Mutating a nanobody against a 2OG-Fe dioxygenase family protein

The target, a 2OG-Fe dioxygenase family protein from Pseudomonadota: MTLSSLLPPLTPARELVQSLQDDGFAVVSAQDVAQIAHVDLNQLLNLTQFWEGLPRDPYLKDGGRYRFRRHSSFEVKGQSLAKVPHRAHWQSVDYNALHGGIERWFEPSQAELTSNPTWHALLLGLTHILDGVKQVNTWFIEAHQFRIDTTDGIGRPTPEGAHRDGVDFVAVFLINRVDVKGGETRIFSATGSTGLRFTLTEPWSLLLMNDEKMIHESTPIQPLGQYGYRDTLVLTFRSNGFQDSPNSSQQ

The starting binder, a nanobody of 123 residues: QVQLQESGGGLVQAGGSLRLSCTASGRSFSKRPVGWFRQAPGKEREFVATVSSDGSSTDYADSVKGRFTISRDNAKNTVYLQMNSLKPEDTAVYYCAAVARGATGSGGGFFYWGQGTQVTVSS

The two are predicted to dock like this:
């Protein structure tokens, strides 16, 4: 392990609610993610196949060719999860200076993924944890599958830099990490000077954050050899509905 | 939320002793491992010592083993660094730091930092 490769401060599943309340974040092992979802770890690992063949992001404004993604949206009420009709991803410029203020229509997540019982169990397990933090039982979820590769010699997981997403909570899972260096996670208190750096390396390990309290980014990746990639799943959770363009009422 | 305040720094002659204190606000301090770090001018911050949340396990940098002792009193929300046999090389700003709640294993999650206290060891 290099001196720049810091291990994350893992939080056991039974401490997650309190850690989110006290610190604004928690890092969770893959085994404890499986425990939260009430599945076997192998069931989560079987979902990894759905990161193959992600289409290129057509909206990347920095001129890069390193980002591939799919998108889906869900509503949870209590223990009931429903996929909503496919929709644009929208953020205000206050939260995304690079791509804010436009509707971006990404290819949908594959139906085989979004109908998978393990996928449903994961989302329901996470919202159960978040119900304990925010004392609500309704969640609007955006799910983003990402591949960042090193086709350009460098890949940028967060081309917009350190940011918040304008949601209540963010979950970032590491899915794959193949032949890359970098991709260090950096998180900071939104109101103070505290911060932390670590690298997620275990497949299906999770960083869970209160987006109001934390600013986050990932550092660029570079190939260890000729080519590499880093796959992630990003879930955002809002209790007050999806983020929508001011003009969406014309639809 | 944890706020940390160091005290007990100052000027001391080589061979002398100082005791640093780190006092915390916050209910979860007793749940967090705590460490001492130091930074001399023009050098990188270096690890000095750490103590587990219940005080049962300690670790030290090689440069201070046998001279420094870390301890904690969870009833007072305070961690101490007893520094004996001080050398001019120990001159630095000393920082205490606390790990994120619930963290276990070898992860270095020192998330909360104090503002530091100056220790100067004269020859």
């Amino acid at each position: 392990m290099t001196l720049s490769s810091l291990l994350p401060p893992l939080t056991p599943a039974r401490e997650l609610v309190q850690s989110l309340q006290d610190d604004g974040f928690a890092v969770v092992s893959a085994q404890d993610v499986a425990q939260i979802a009430h599945v076997d770890l192998n069931q989560l690992l079987n979902l990894t196949q759905f990161w193959e063949g992600l289409p290129r992001d057509p909206y990347l404004k920095d001129g890069g060719r390193y980002r591939f993604r799919r998108h889906s949206s869900f509503e949870v009420k209590g223990q009931s999860l429903a996929k909503v009709p496919h929709r644009a991803h929208w953020q205000s410029v206050d939260y995304n200076a690079l791509h804010g203020g436009i509707e971006r229509w990404f290819e949908p997540s594959q139906a085989e993924l979004t109908s998978n019982p393990t996928w449903h169990a994961l989302l329901l397990g996470l919202t159960h944890i978040l119900d304990g933090v925010k004392q609500v039982n309704t969640w609007f979820i955006e799910a983003h599958q990402f591949r960042i590769d090193t086709t350009d010699g460098i890949g940028r997981p967060t081309p917009e830099g350190a940011h918040r997403d304008g949601v209540d909570f963010v979950a970032v899972f590491l899915i794959n990490r193949v032949d890359v260096k970098g991709g260090e996670t950096r998180i900071f208190s939104a109101t103070g000077s505290t911060g932390l750096r670590f690298t997620l390396t275990e497949p299906w390990s999770l960083l869970l954050m209160n987006d109001e309290k934390m600013i986050h980014e990932s550092t660029p990746i570079q190939p260890l050899g000729q080519y590499g990639y880093r796959d992630t799943l990003v879930l955002t959770f809002r209790s007050n509905g999806f983020q929508d363009s001011p003009n969406s009422s014309q639809q | 939320q944890v706020q940390l305040q160091e005290s007990g720094g100052g000027l001391v002659q080589a061979g002398g002793s100082l005791r640093l204190s780190c006092t915390a606000s916050g209910r979860s301090f007793s749940k967090r491992p705590v460490g001492w770090f130091r930074q001399a001018p023009g050098k990188e911050r270096e690890f000095v010592a750490t103590v587990s949340s219940d005080g049962s396990s300690t670790d030290y940098a090689d440069s201070v083993k046998g001279r420094f002792t870390i301890s904690r009193d969870n009833a007072k929300n305070t961690v101490y660094l007893q520094m004996n046999s001080l050398k001019p090389e120990d001159t630095a700003v000393y920082y205490c730091a606390a790990v994120a709640r619930g963290a276990t294993g070898s992860g270095g999650g020192f998330f909360y930092w104090g503002q530091g206290t100056q220790v100067t060891v004269s020859s």

The site combines a target loop (Pro9, Leu10), an acidic helix (Glu15, Gln18, Ser19, Asp22, Asp23) and a largely nonpolar patch around Phe25, Thr194, Gly195 and Leu196. The binder meets it mostly through CDR3, with Arg101 against the helix and Phe111 on the patch. Residues are numbered sequentially along each chain, not by an antibody scheme. All structures and binding outcomes here are computed, and none is measured. Each candidate is built on the current lead, initially the starting binder, and mutations always refer to the binder.

Does the A100P candidate outperform the current lead at binding?

Prediction: Yes, it outperforms, and becomes the lead. In CDR3, Ala100 rests against the target's Phe25. Proline keeps that contact and also reaches the target's Pro9. Its ring probably helps by adding nonpolar surface and stiffening the loop.

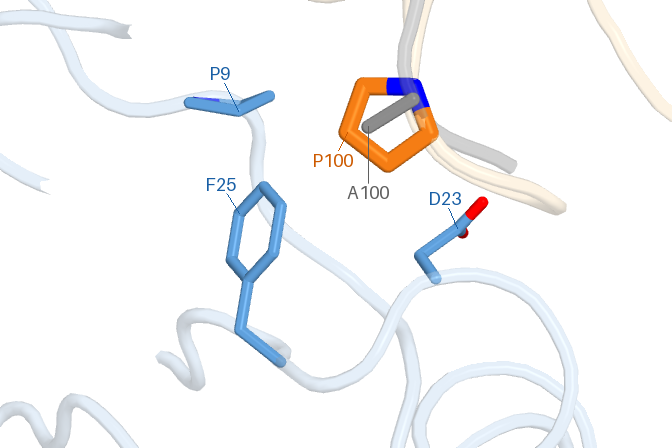
A100P beside the target's Pro9, Asp23 and Phe25, with the old side chain gray, the new one orange and target residues blue. These views use one predicted model apiece and draw its polar contacts as dashes; the text goes by what most predictions agree on, which may be fewer bonds.

What consequence do R32M and R101K together have for binding?

Prediction: Binding becomes much weaker, and both are dropped. In the lead, Arg32 of CDR1 forms a salt bridge with the target's Asp23, while Arg101 pairs with Glu15 and Asp22, lies against Gln18 and hydrogen-bonds to the backbone of Ser19 and Asp23. The candidate cannot be placed reliably. Methionine has no charge and lysine lacks arginine's broad hydrogen-bonding group, so either could be responsible.

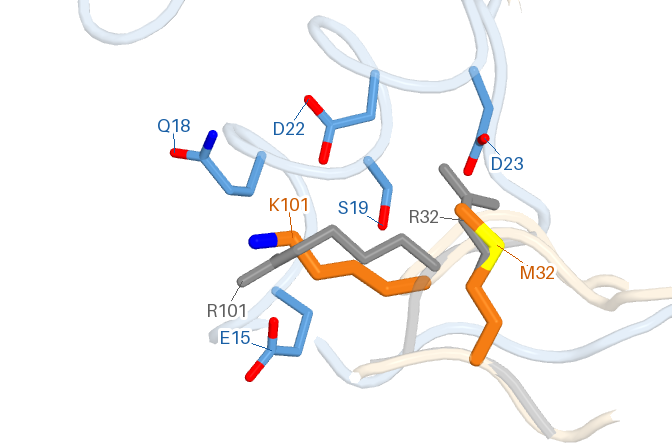
R32M and R101K laid onto the lead's pose, with the target's Glu15, Gln18, Ser19, Asp22 and Asp23.

How does the Y112R candidate bind compared with the current lead?

Prediction: It binds far more weakly, so tyrosine stays. Tyr112 in CDR3 both hydrogen-bonds to the target's Asp23 and leans against it. Arginine might seem a natural partner for aspartate, yet no dependable binding mode emerges. Favorable charge apparently cannot replace the fit of the aromatic ring and its hydroxyl.

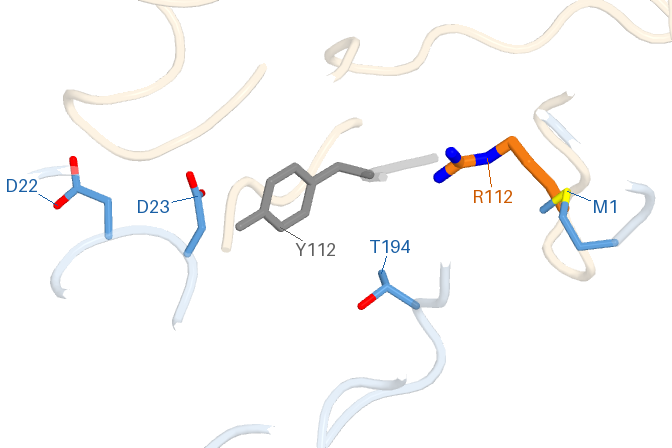
Y112R laid onto the lead's pose, near the target's Asp22, Asp23 and Thr194.

Gain, loss or no change from P100V?

Prediction: A large loss, and proline stays. The contacts of Pro100 with the target's Pro9 and Phe25 give way to an uncertain placement. Valine is also nonpolar, so that property alone is insufficient. Its branched shape may suit the loop less well than proline or alanine does.

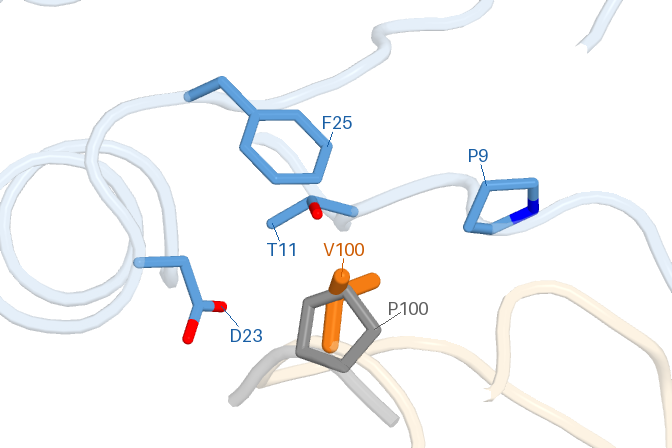
P100V with the target's Pro9, Thr11, Asp23 and Phe25.

Does the candidate with P100R and G102V outperform the current lead?

Prediction: No, it underperforms badly and is set aside. No convincing complex is found. Arginine puts a long, charged side chain where Pro100 meets the target's Pro9 and Phe25. Valine adds bulk where Gly102, also in CDR3, only grazes the target's Leu10 and Pro12. Either could disrupt the loop.

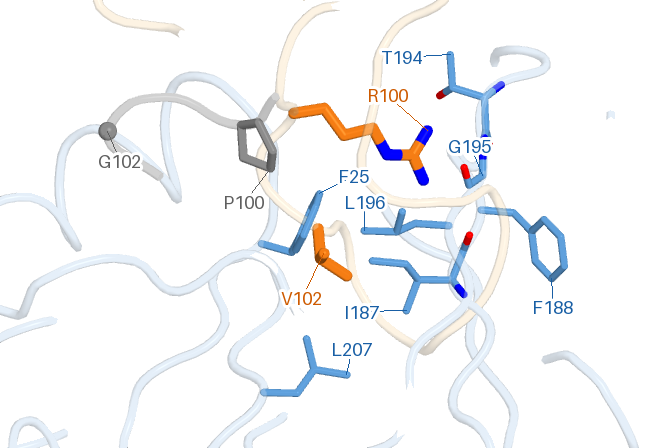
P100R and G102V laid onto the lead's pose, with target residues including Phe25, Thr194, Gly195 and Leu196.

What consequence does Y112Q have for binding?

Prediction: Binding becomes much weaker, and the lead is unchanged. Tyrosine's hydrogen bond and packing with the target's Asp23 are replaced by no trustworthy arrangement. Glutamine, like arginine, can donate hydrogen bonds, which suggests that the ring's shape and rigidity matter too.

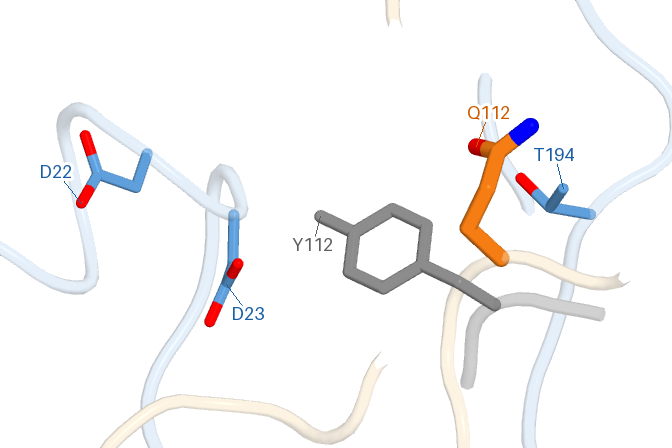
Y112Q near the target's Asp22, Asp23 and Thr194.

How does the candidate with V99T and G107S bind compared with the current lead?

Prediction: It binds more tightly, and both mutations carry forward. Neither CDR3 position touches the target consistently, before or after, so contacts do not explain the gain. An effect on loop shape is possible, but neither mutation can be credited alone.

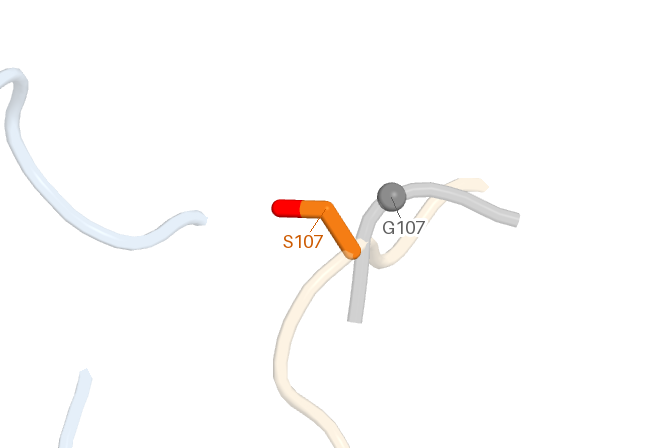
G107S, with no target residue close enough to be drawn.

Gain, loss or no change from S28T with P100A?

Prediction: A loss, so neither is kept. Ser28 in CDR1 hydrogen-bonds to the target's Asp22, which threonine only brushes. Ala100 keeps the target's Phe25 but loses Pro9, and the backbone hydrogen bond from the binder's Thr104 to Leu10 disappears. New contacts from Phe111 to the target's Ile187 and Gly195, and from Tyr112 to the Asp22 backbone, do not compensate. The result fits the earlier preference for proline, though S28T may contribute.

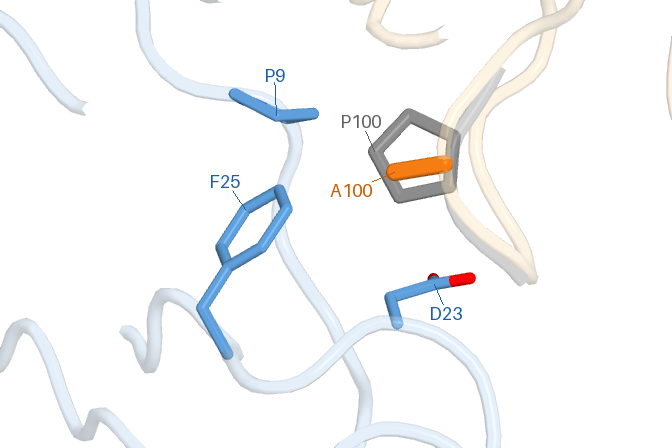
P100A with the target's Pro9, Asp23 and Phe25.

Does the candidate with P100I and F111V outperform the current lead?

Prediction: No, it underperforms and is discarded. Ile100 retains the target's Pro9 and Phe25 and adds Asp23. Phe111 had covered the target's Phe25, Thr194, Gly195, Leu196 and Met214, whereas valine reaches only Leu196. The binder shifts, and Thr104 loses its backbone bond to Leu10. Valine may be too short for the patch, but the mutations are not separated. Since isoleucine still yields a defined complex, bulk alone probably does not explain P100V.

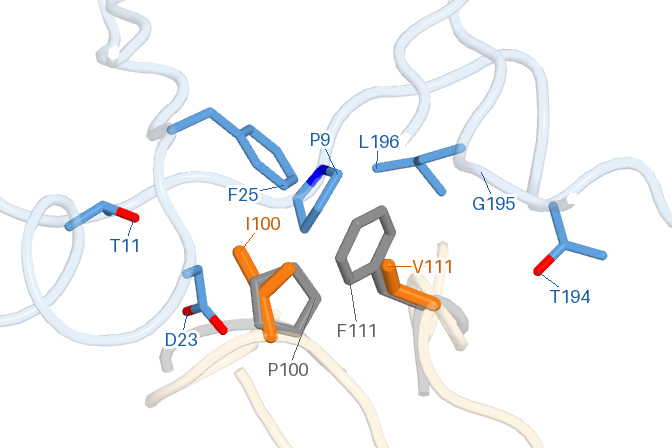
P100I and F111V with target residues including Pro9, Asp23, Phe25 and Leu196.

What consequence does F111L have for binding?

Prediction: Essentially none, and the lead keeps phenylalanine. Leucine holds on to the target's Phe25, Thr194 and Gly195, gives up Leu196 and Met214, and picks up Asp23. A sizeable nonpolar side chain seems sufficient here, aromatic or not.

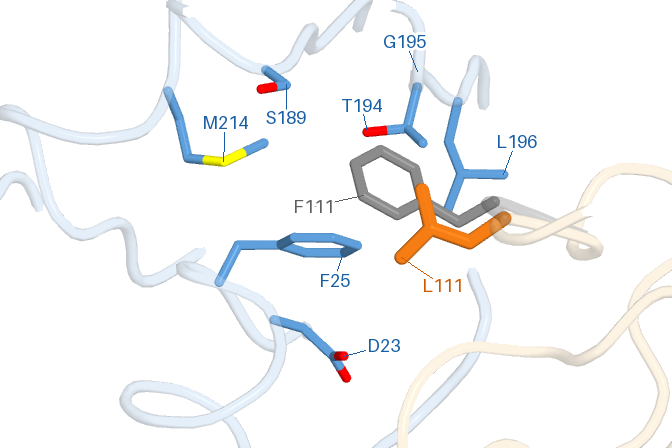
F111L with target residues including Asp23, Phe25, Thr194, Gly195, Leu196 and Met214.

How does the candidate with G109R and F111E bind compared with the current lead?

Prediction: It binds far more weakly, and both are dropped. The model finds no settled position for it. Gly109 in CDR3 lightly touches the target's Pro9 and Leu196, where arginine may not fit. Glutamate replaces the packing of Phe111 with a negative charge on a nonpolar patch near the target's Asp23. Both are plausible causes.

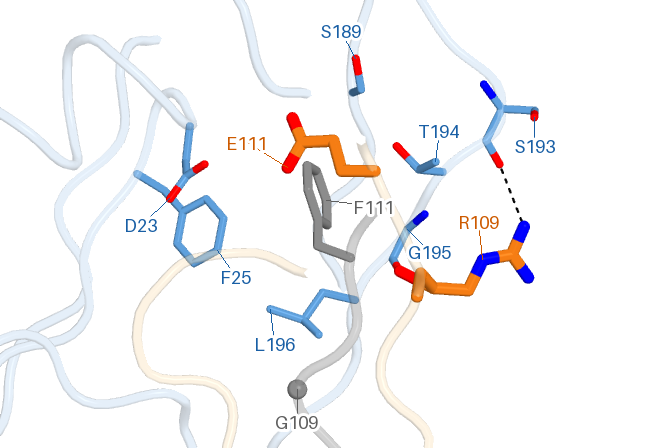
G109R and F111E with target residues including Asp23, Phe25, Thr194 and Leu196.

Gain, loss or no change from P100H, F111L and Y112H together?

Prediction: A large loss, leaving the lead in place. The binding geometry becomes unreliable. F111L was tolerated alone, so suspicion falls on the histidines. One brings a polar ring to the target's Pro9 and Phe25, and the other is shorter than the tyrosine that bonded to Asp23.

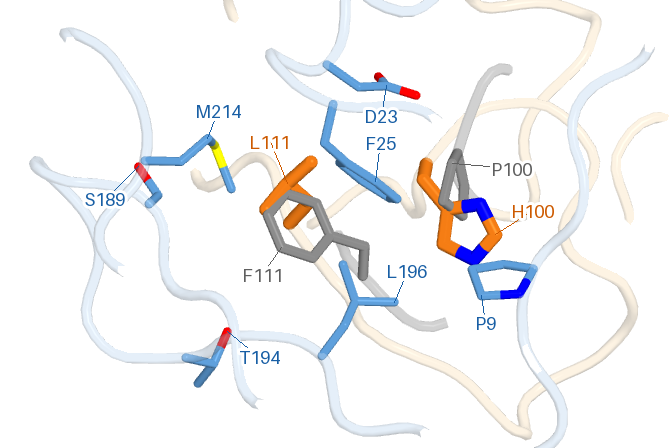
P100H and F111L with target residues including Pro9, Asp23, Phe25 and Leu196.

Does the G109A candidate outperform the current lead?

Prediction: No, they perform alike, and glycine stays. Glycine skims the target's Pro9 and Leu196, while alanine packs against Pro9. The methyl group appears to fit this loop without bringing a net benefit.

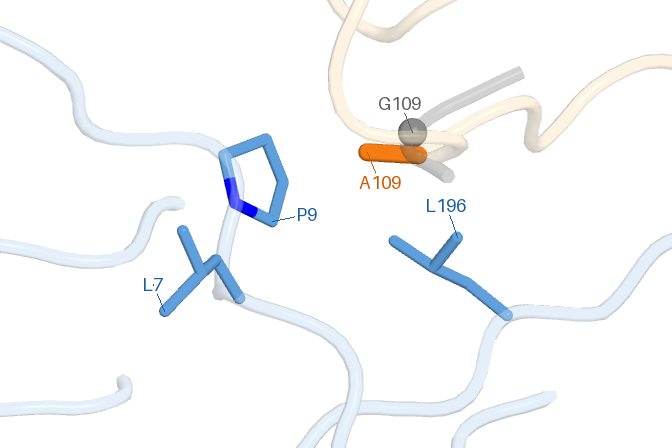
G109A with the target's Leu7, Pro9 and Leu196.

What consequence do K31R, G105P and F111L together have for binding?

Prediction: Binding becomes much stronger, and this candidate becomes the lead. In CDR1, Lys31 had no lasting target contact, but arginine forms a salt bridge with the target's Glu15. Leu111 sits on Asp23, Phe25, Gly195 and Leu196, and Tyr112 stops packing against Asp23.

Position 105 in CDR3 stays clear of the target, yet its neighbors engage. The binder's Ser106 packs on Leu7 and hydrogen-bonds to the Pro8 backbone, and Gly108 makes a backbone hydrogen bond with Leu7. Proline may organize this flexible stretch. F111L alone was neutral, so the other mutations are likelier sources of the gain, though neither is isolated.

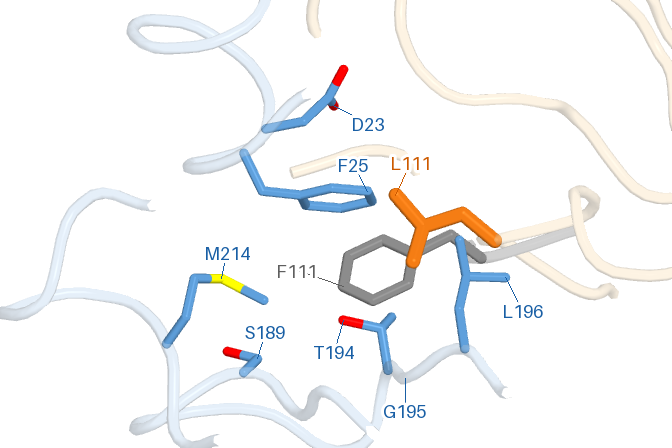
F111L with target residues including Asp23, Phe25, Gly195 and Leu196.

How does G109A, made on this lead, affect binding?

Prediction: The candidate binds more weakly, so glycine is retained. Alanine turns glancing contacts with the target's Leu7, Pro9 and Leu196 into packing on Pro9 and Leu196, and Pro100 also reaches Leu196. However, Arg101 loses its hydrogen bond to the target's Ser19 backbone, and Thr104 loses its bonds to Leu10. With CDR3 now lying along Leu7, a previously harmless methyl group may push the loop out of register.

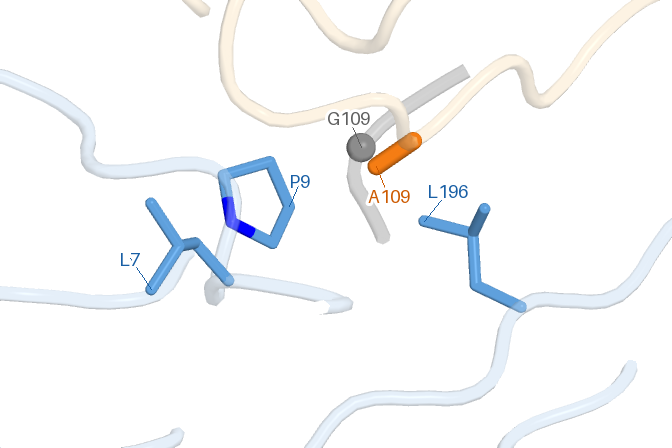
G109A with the target's Leu7, Pro9 and Leu196.

The best design overall carries K31R, V99T, A100P, G105P, G107S and F111L. It is predicted to bind far better than the start, with a confidently modelled interface.

Its sequence: QVQLQESGGGLVQAGGSLRLSCTASGRSFSRRPVGWFRQAPGKEREFVATVSSDGSSTDYADSVKGRFTISRDNAKNTVYLQMNSLKPEDTAVYYCAATPRGATPSSGGFLYWGQGTQVTVSS

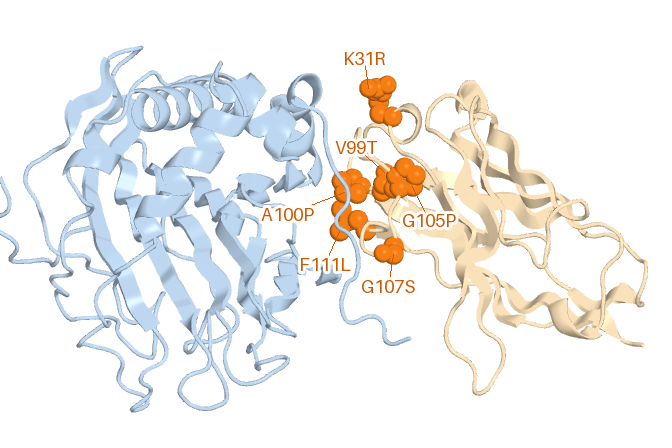
The final complex, with the target pale blue, the binder pale orange and side chains that differ from the start as orange spheres.

What does this target want from a binder? Along its acidic helix, the predictions favor arginines: binder Arg27 at Asp22, Arg31 at Glu15, Arg32 at Asp23, and Arg101 spanning Glu15 and Asp22. Ser28 adds a hydrogen bond to Asp22, and Tyr112 one to Asp23. On the nonpolar surface, they favor proline at binder position 100, against Pro9 and Phe25, and leucine or phenylalanine at 111. Along the target's loop, they favor a CDR3 that hydrogen-bonds to the backbone, with Thr104 at Leu10 and Ser106, Ser107 and Gly108 around Leu7 and Pro8, accompanied by Pro105 and Gly109.

The predictions argue against valine at 100, arginine or glutamine at 112, and alanine at 109 in the final loop. Less certainly, because these come only in combinations, they disfavor replacing Arg32 and Arg101, enlarging Gly102, putting bulky polar groups at 100 or 109, and making 111 short or charged.